Interviewer: What surface does the binder cover on this bacterial target, the Haem-binding uptake Tiki superfamily ChaN domain-containing protein?

Designer: A patch of helices and loops, with acidic, hydrophobic and a few basic side chains. Both the structures and the binding verdicts drawn from them are computed, not measured.

Interviewer: The target sequence is MHLITTPIPLSFVTENANCTNPDGKSLCKAVVDVDRKIMVIGGSMHVDEEEMLLDEESEQNNLWGVNLYPDQFGTSDFVEFDSMINLRPNLGNRSRSVENVETQKQILSIVSSLVHA

The starting binder, a nanobody, is QVQLVESGGGLVQAGGSLRLSCAASGRTKHLLVMGWFRQAPGKERESVAAINLIEDSTHYADSVKGRFTISRDNSKNTVYLQMNSLKPEDTAVYYCAASLHPSYDFEELVRYWGQGTQVTVSS

Computed backbone of the complex, before any changes:
């Protein structure tokens, strides 16, 4: 499990894609801090990545979970908005997705800045 | 790390009451929700009650509403489950649970578990 504060190559995401979805596709779990523009990757659960960011002084309301599919890099399928930690009734987010479009754009921008080919 | 220690379980006759306690120790400042799950023999573990440690809002399973009350002691990082009007169907191991996340119902969001305390309700 790795705290990402500076850009990393896609190959590092691939090395940390240690989870599998029901279709058998490998994915790398990530939790993104939209204020600090950093993330944690490679945990077995998003809650573990969330805890690492909280220990690094992130604020709870800035933390969003995603799944990265390294085989889909460069497509709209690279980042999947799906995590139990996204259930944030206090922020009006009532699903596993990220419902606010501006928050989605922030997450996509941050991931794009932190992961290069 | 957070440690959760349950107490107050035991044997009680139907219609009786028990009060469970769960004390949290260690790095508790990030905890947002504490609560209780239970598991009866041969059944899946289920959420019973939860309390948000910032807002004091509570959530209960339908099967226990009106009979069980969750509360907390702000000064001691301790939550309580007052169980009234107990039924044989309430017989289970009760687990204290704590989460860094504000959602109440999802076992996969639980970060820390207690070891469990047996509650047995005889007819």
């Amino acid at each position: 499990m790795h705290l990402i504060t500076t850009p990393i190559p896609l190959s590092f995401v691939t090395e940390n894609a240690n989870c599998t979805n029901p279709d058998g596709k490998s994915l790398c779990k990530a939790v993104v801090d939209v204020d600090r523009k950093i993330m944690v990757i490679g945990g077995s659960m998003h809650v573990d990545e969330e805890e690492m960011l909280l220990d690094e002084e992130s604020e709870q309301n800035n933390l969003w979970g995603v799944n990265l599919y390294p085989d889909q890099f460069g497509t709209s399928d690279f980042v999947e908005f799906d995590s139990m930690i996204n259930l944030r009734p206090n922020l009006g987010n009532r699903s596993r997705s990220v419902e606010n479009v501006e928050t989605q754009k922030q997450i996509l921008s941050i991931v794009s800045s932190l992961v290069h080919a | 790390q957070v440690q959760l220690v349950e107490s107050g379980g035991g044997l009680v006759q139907a219609g009786g009451s028990l009060r469970l306690s769960c004390a949290a120790s260690g790095r508790t400042k990030h905890l947002l929700v504490m609560g209780w799950f239970r598991q009866a023999p041969g059944k899946e573990r289920e959420s019973v009650a939860a309390i948000n440690l910032i807002e004091d809002s509570t959530h209960y399973a339908d099967s226990v509403k009106g009979r069980f009350t969750i509360s907390r002691d702000n000064s001691k990082n301790t939550v309580y489950l007052q169980m009234n009007s107990l039924k044989p169907e309430d017989t289970a191991v009760y687990y204290c649970a704590a989460s860094l996340h504000p959602s109440y119902d999802f076992e996969e969001l639980v970060r820390y578990w207690g070891q469990g305390t047996q509650v047995t309700v005889s007819s």

Numbering runs sequentially along each chain, and each trial is compared with the incumbent, the best design so far. Is the S103L variant, in CDR3, going to bind worse?

Designer: Yes, it is predicted to. Neither version can be placed reliably on the target, so contacts cannot explain why.

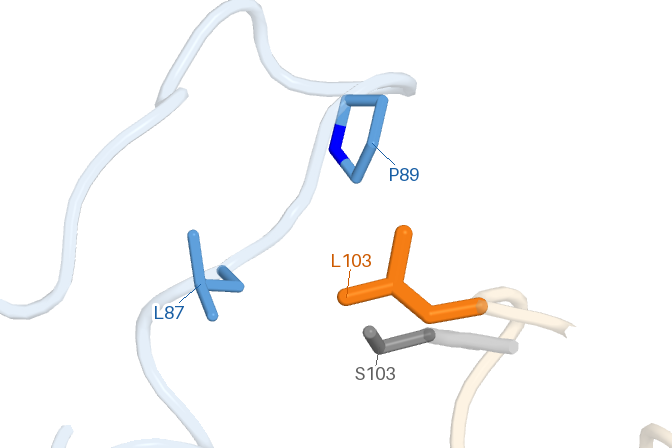
S103L near target L87 and P89, with the old side chain gray, the new one orange and target residues blue. The close-ups each come from a single predicted structure, whose polar contacts are dashed; the text follows the consensus of the predictions, so the two can differ.

Interviewer: Does L32K, in CDR1, cost us anything?

Designer: No, it gains predicted binding and becomes the incumbent. The binder now has a credible placement, with K32 grazing target Q60. Lysine can donate a hydrogen bond where leucine cannot, though so faint a contact explains little.

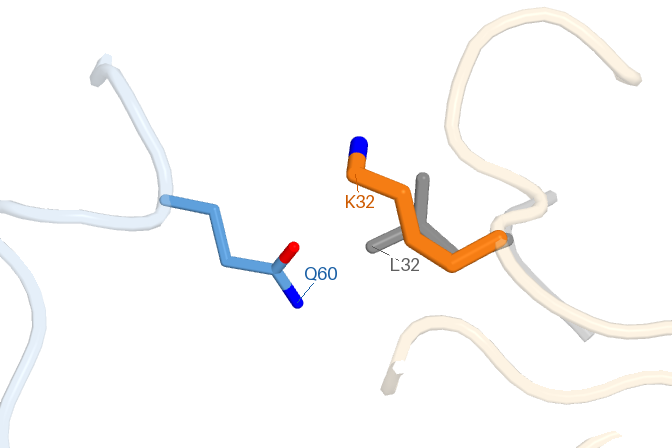
L32K with target Q60.

Interviewer: Would F106K, in CDR3, hurt the binder's grip?

Designer: Yes, the predicted grip weakens. The phenylalanine rests against target M84 and L87, and with lysine the placement becomes uncertain. This incumbent may rely on that hydrophobic contact.

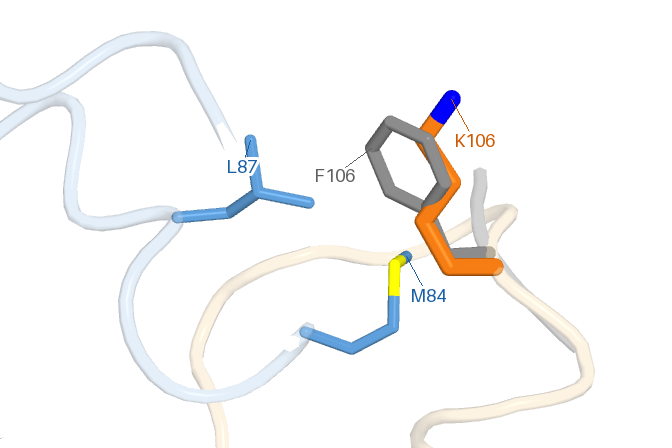
F106K with target M84 and L87.

Interviewer: Is R111S, also in CDR3, going to bind worse?

Designer: Yes, far worse in the prediction. The arginine lies against target V47 and forms salt bridges with D48 and E51. Serine is probably too short to replace any of that, and no dependable binding mode remains.

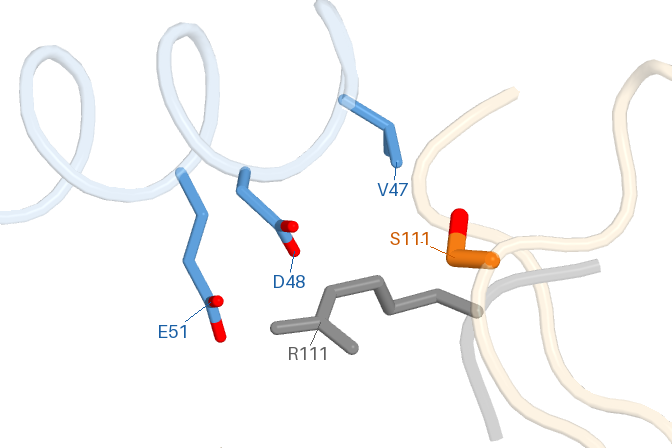
R111S with target V47, D48 and E51.

Interviewer: Does R111I cost us anything?

Designer: No, predicted binding holds about level, and the incumbent stays. Isoleucine keeps the contact with target V47, although the salt bridges go and binder F106 leaves target M84 and L87. Set beside serine, this suggests that covering V47 matters more than charge.

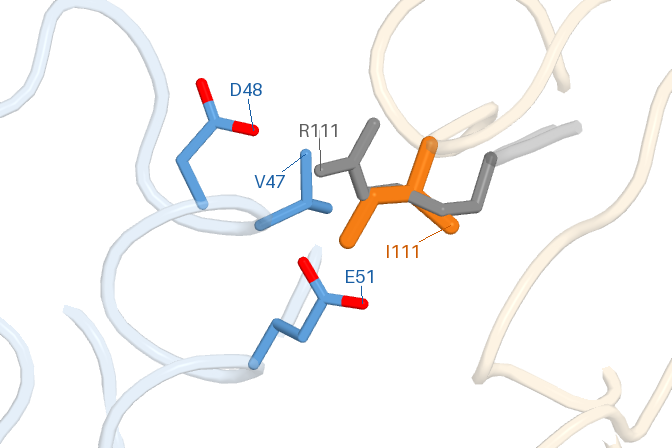
R111I with target V47, D48 and E51.

Interviewer: Would L100E, in CDR3, hurt the grip?

Designer: Yes, it is expected to weaken it greatly. The leucine sits against target E51 while its backbone hydrogen-bonds to Q60. With glutamate the binder has no clear placement, plausibly because the two acids repel.

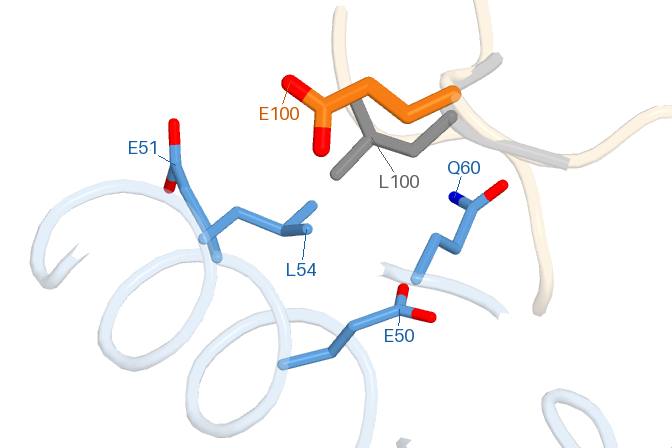
L100E with target E50, E51, L54 and Q60.

Interviewer: Is K29Y, in CDR1, going to bind worse?

Designer: Yes, by the prediction. The lysine only brushes target E57, and the tyrosine variant cannot be positioned with confidence. That marginal contact hardly accounts for the loss.

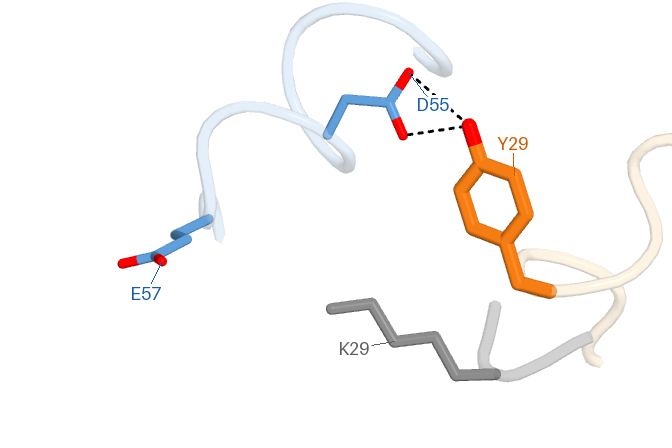
K29Y with target D55 and E57.

Interviewer: Does its neighbor, H30R, cost us anything?

Designer: Yes, predicted binding is lost. Histidine leans on target L54, and arginine leaves the placement unresolved. A compact ring may fit there better than a long, flexible chain, even with acids nearby.

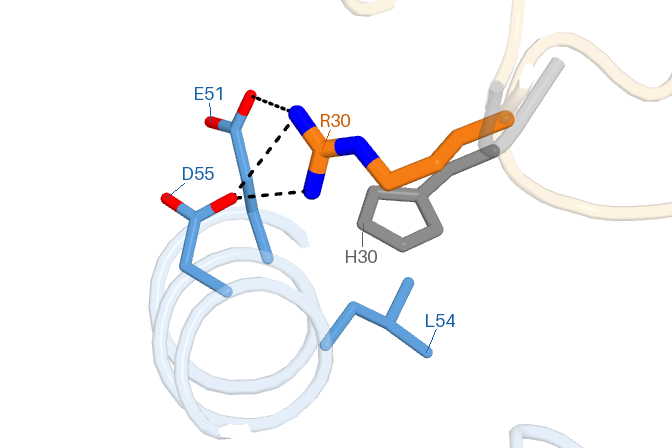
H30R with target E51, L54 and D55.

Interviewer: Would V33T+F106K+R111I hurt the grip?

Designer: No, it improves the predicted grip, and all three are carried forward. Position 33, in CDR1, makes no lasting target contact before or after. K106 keeps target M84 but not L87, while I111 gives up the salt bridges and lies against V47 and E51. Binder L100 gains contact with target E50, and binder Y112 with E51. Alone, F106K is unfavorable and R111I neutral, so context seems to matter, but no single mutation can take the credit.

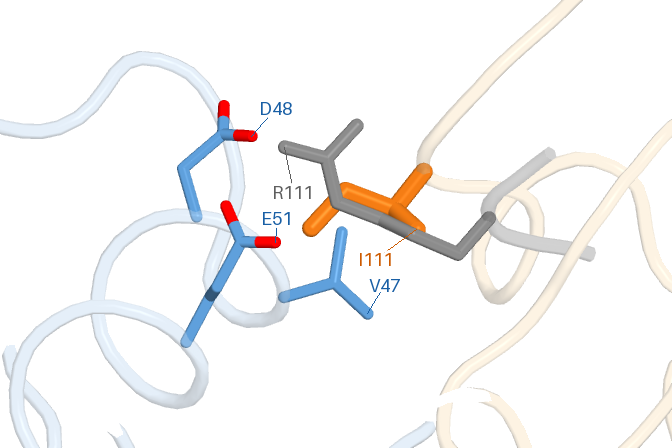
R111I, one of the trial's mutations, with target V47, D48 and E51.

Interviewer: Is P102E, in CDR3, going to bind worse?

Designer: No, it is predicted to bind better and becomes the incumbent. Neither residue touches the target consistently, so contacts leave the gain unexplained. Removing proline might let the loop relax.

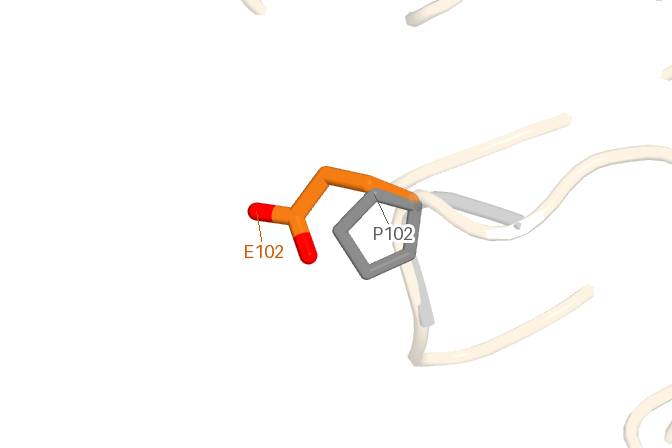
P102E, with no target residue close enough to draw.

Interviewer: Does T33S cost us anything?

Designer: Yes, computed binding drops. Neither side chain holds a target contact. Threonine's extra methyl group may support the binder's own structure, but that is conjecture.

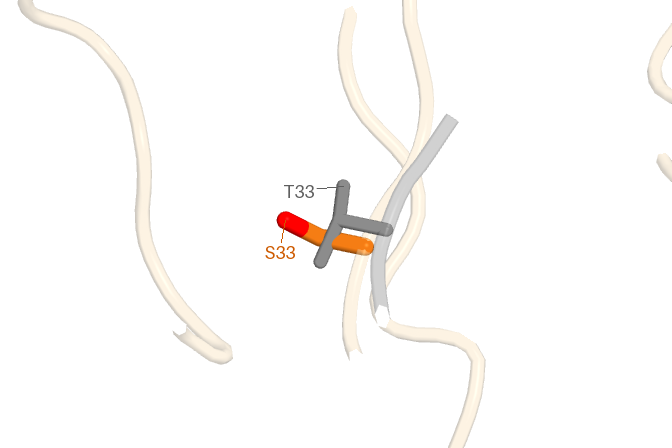
T33S, with no target residue within drawing range.

Interviewer: Would L109F, in CDR3, hurt the grip?

Designer: Yes, severely in the model. Leucine nestles against target M84 and I85, whereas phenylalanine meets L87 and P89 and the binder shifts. Binder Q1, R27 and K29 pick up target D48, E51 and D55 respectively, but binder H101 loses its packing against target E50, and K106 and E108 come off M84. The ring apparently does not fit leucine's place.

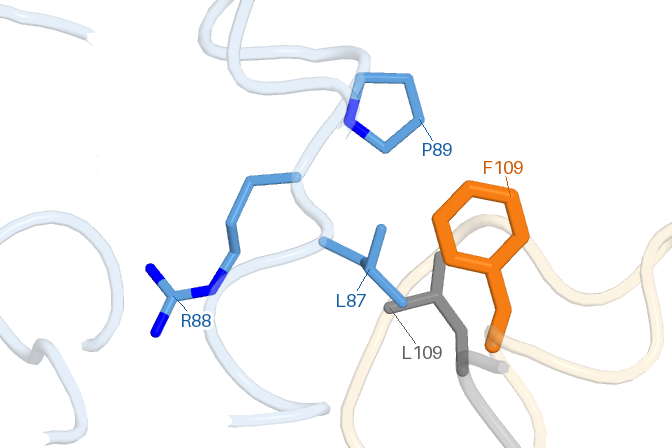
L109F with target L87, R88 and P89, the old binder laid onto the new pose.

Interviewer: Is K29P going to bind worse?

Designer: No, better in the prediction, so it is kept. In this incumbent the lysine has no stable target contact, and proline adds none. Proline may stiffen CDR1 in a useful shape, which tyrosine would not do.

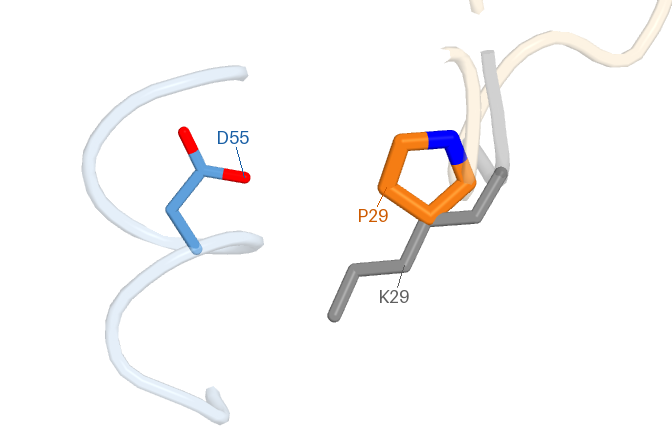
K29P with target D55.

Interviewer: Does L109Q cost us anything?

Designer: Yes, a great deal of predicted binding. Glutamine trades target M84 and I85 for P89, and binder E108 loses its salt bridge to target R96. Together with phenylalanine, this suggests the site needs both leucine's shape and its nonpolar character.

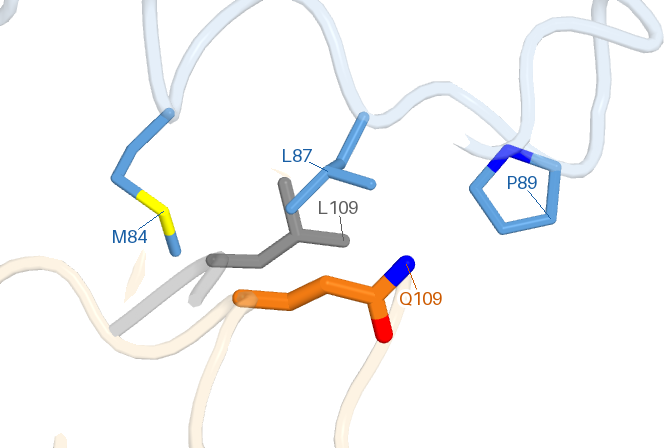
L109Q with target M84, L87 and P89, the old binder laid onto the new pose.

Interviewer: Would H101N+L109H+V110R, all in CDR3, hurt the grip?

Designer: Yes, the modelled grip is far weaker, with no trustworthy placement. In the incumbent, H101 hydrogen-bonds to target E50 and lies against E50, I85 and R88. L109 covers M84 and I85, and V110 skims M45 and V47. Losing L109 is a reasonable suspect, but the mutations cannot be separated here.

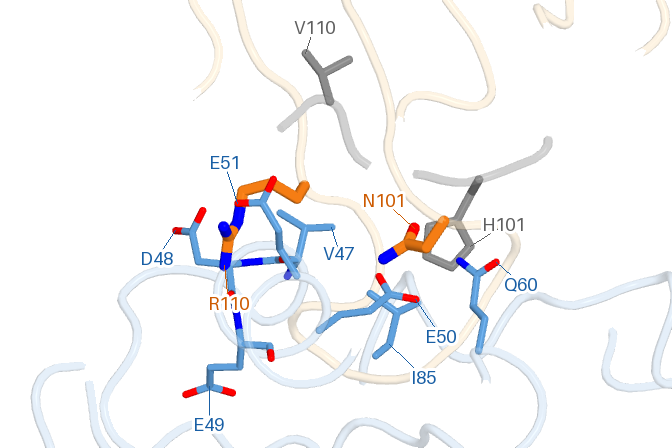
H101N and V110R with target V47, D48, E50, E51 and I85, the variant laid onto the earlier design's pose.

Interviewer: Is I111F going to bind worse?

Designer: Yes, much worse by the prediction. Isoleucine spans target V47 and E51, while phenylalanine keeps V47 but reaches M84 and I85, and the binder moves. Binder L109 picks up target L87, H101 stops pressing against E50, and K106 and E108 lose M84. The ring seems to intrude where L109 normally sits.

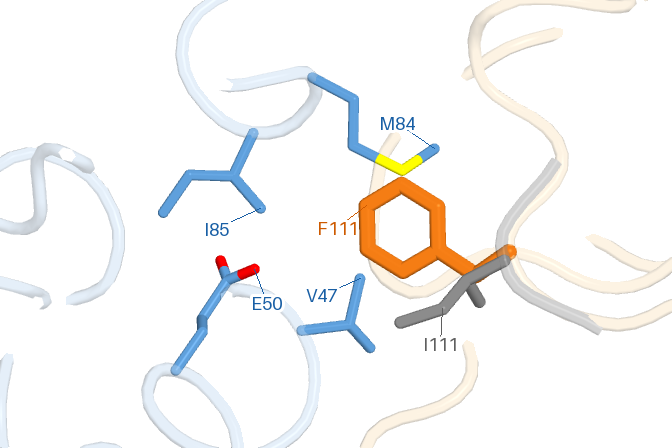
I111F with target V47, E50, M84 and I85, the old binder laid onto the new pose.

Interviewer: Does S103V cost us anything?

Designer: No, it gains predicted binding and is kept. Serine scarcely reaches target L87, while valine settles against L87 and P89, a likely hydrophobic gain. Leucine's earlier loss comes from a different background, so either size or context could explain the contrast.

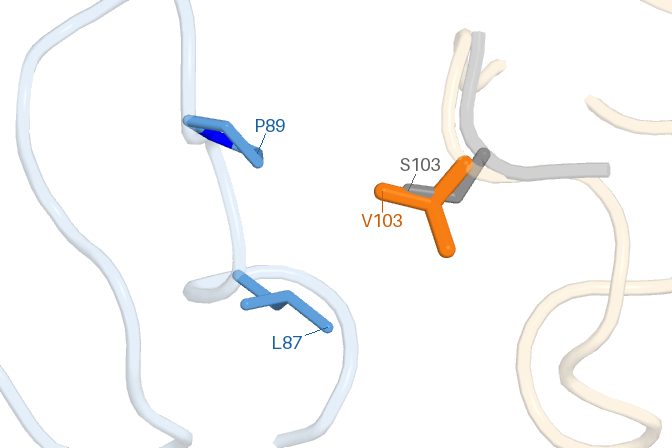
S103V with target L87 and P89.

Interviewer: Which design is best overall?

Designer: The one carrying K29P+L32K+V33T+P102E+S103V+F106K+R111I. It has a confidently modelled interface and is predicted to bind far better than the start. Its sequence is QVQLVESGGGLVQAGGSLRLSCAASGRTPHLKTMGWFRQAPGKERESVAAINLIEDSTHYADSVKGRFTISRDNSKNTVYLQMNSLKPEDTAVYYCAASLHEVYDKEELVIYWGQGTQVTVSS

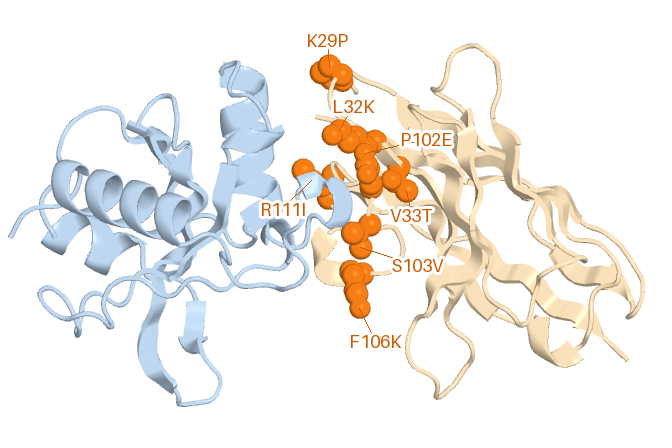
The whole final complex, target pale blue and binder pale orange, with side chains that differ from the start as orange spheres.

Interviewer: What does this target want from a binder?

Designer: The predictions favor an interface carried mainly by CDR3, with moderately sized aliphatic side chains: L109 on target M84 and I85, I111 on V47 and E51, V103 on L87 and P89, and L100 against E50 and E51. Binder K106 and E108 also flank target M84.

Polar contacts surround these. Binder H101 hydrogen-bonds to target E50, Y112 to E51, and both K32 and the L100 backbone to Q60. Binder H30 rests on target L54 and hydrogen-bonds to D55, and E108 pairs with target R96. Away from direct contact, the predictions favor binder P29, T33 and E102.

They argue against phenylalanine at binder positions 109 or 111, glutamine at 109, serine at 111, an acid at 100 and arginine at 30. Although much of this surface is acidic, close fit appears to count for more than positive charge alone.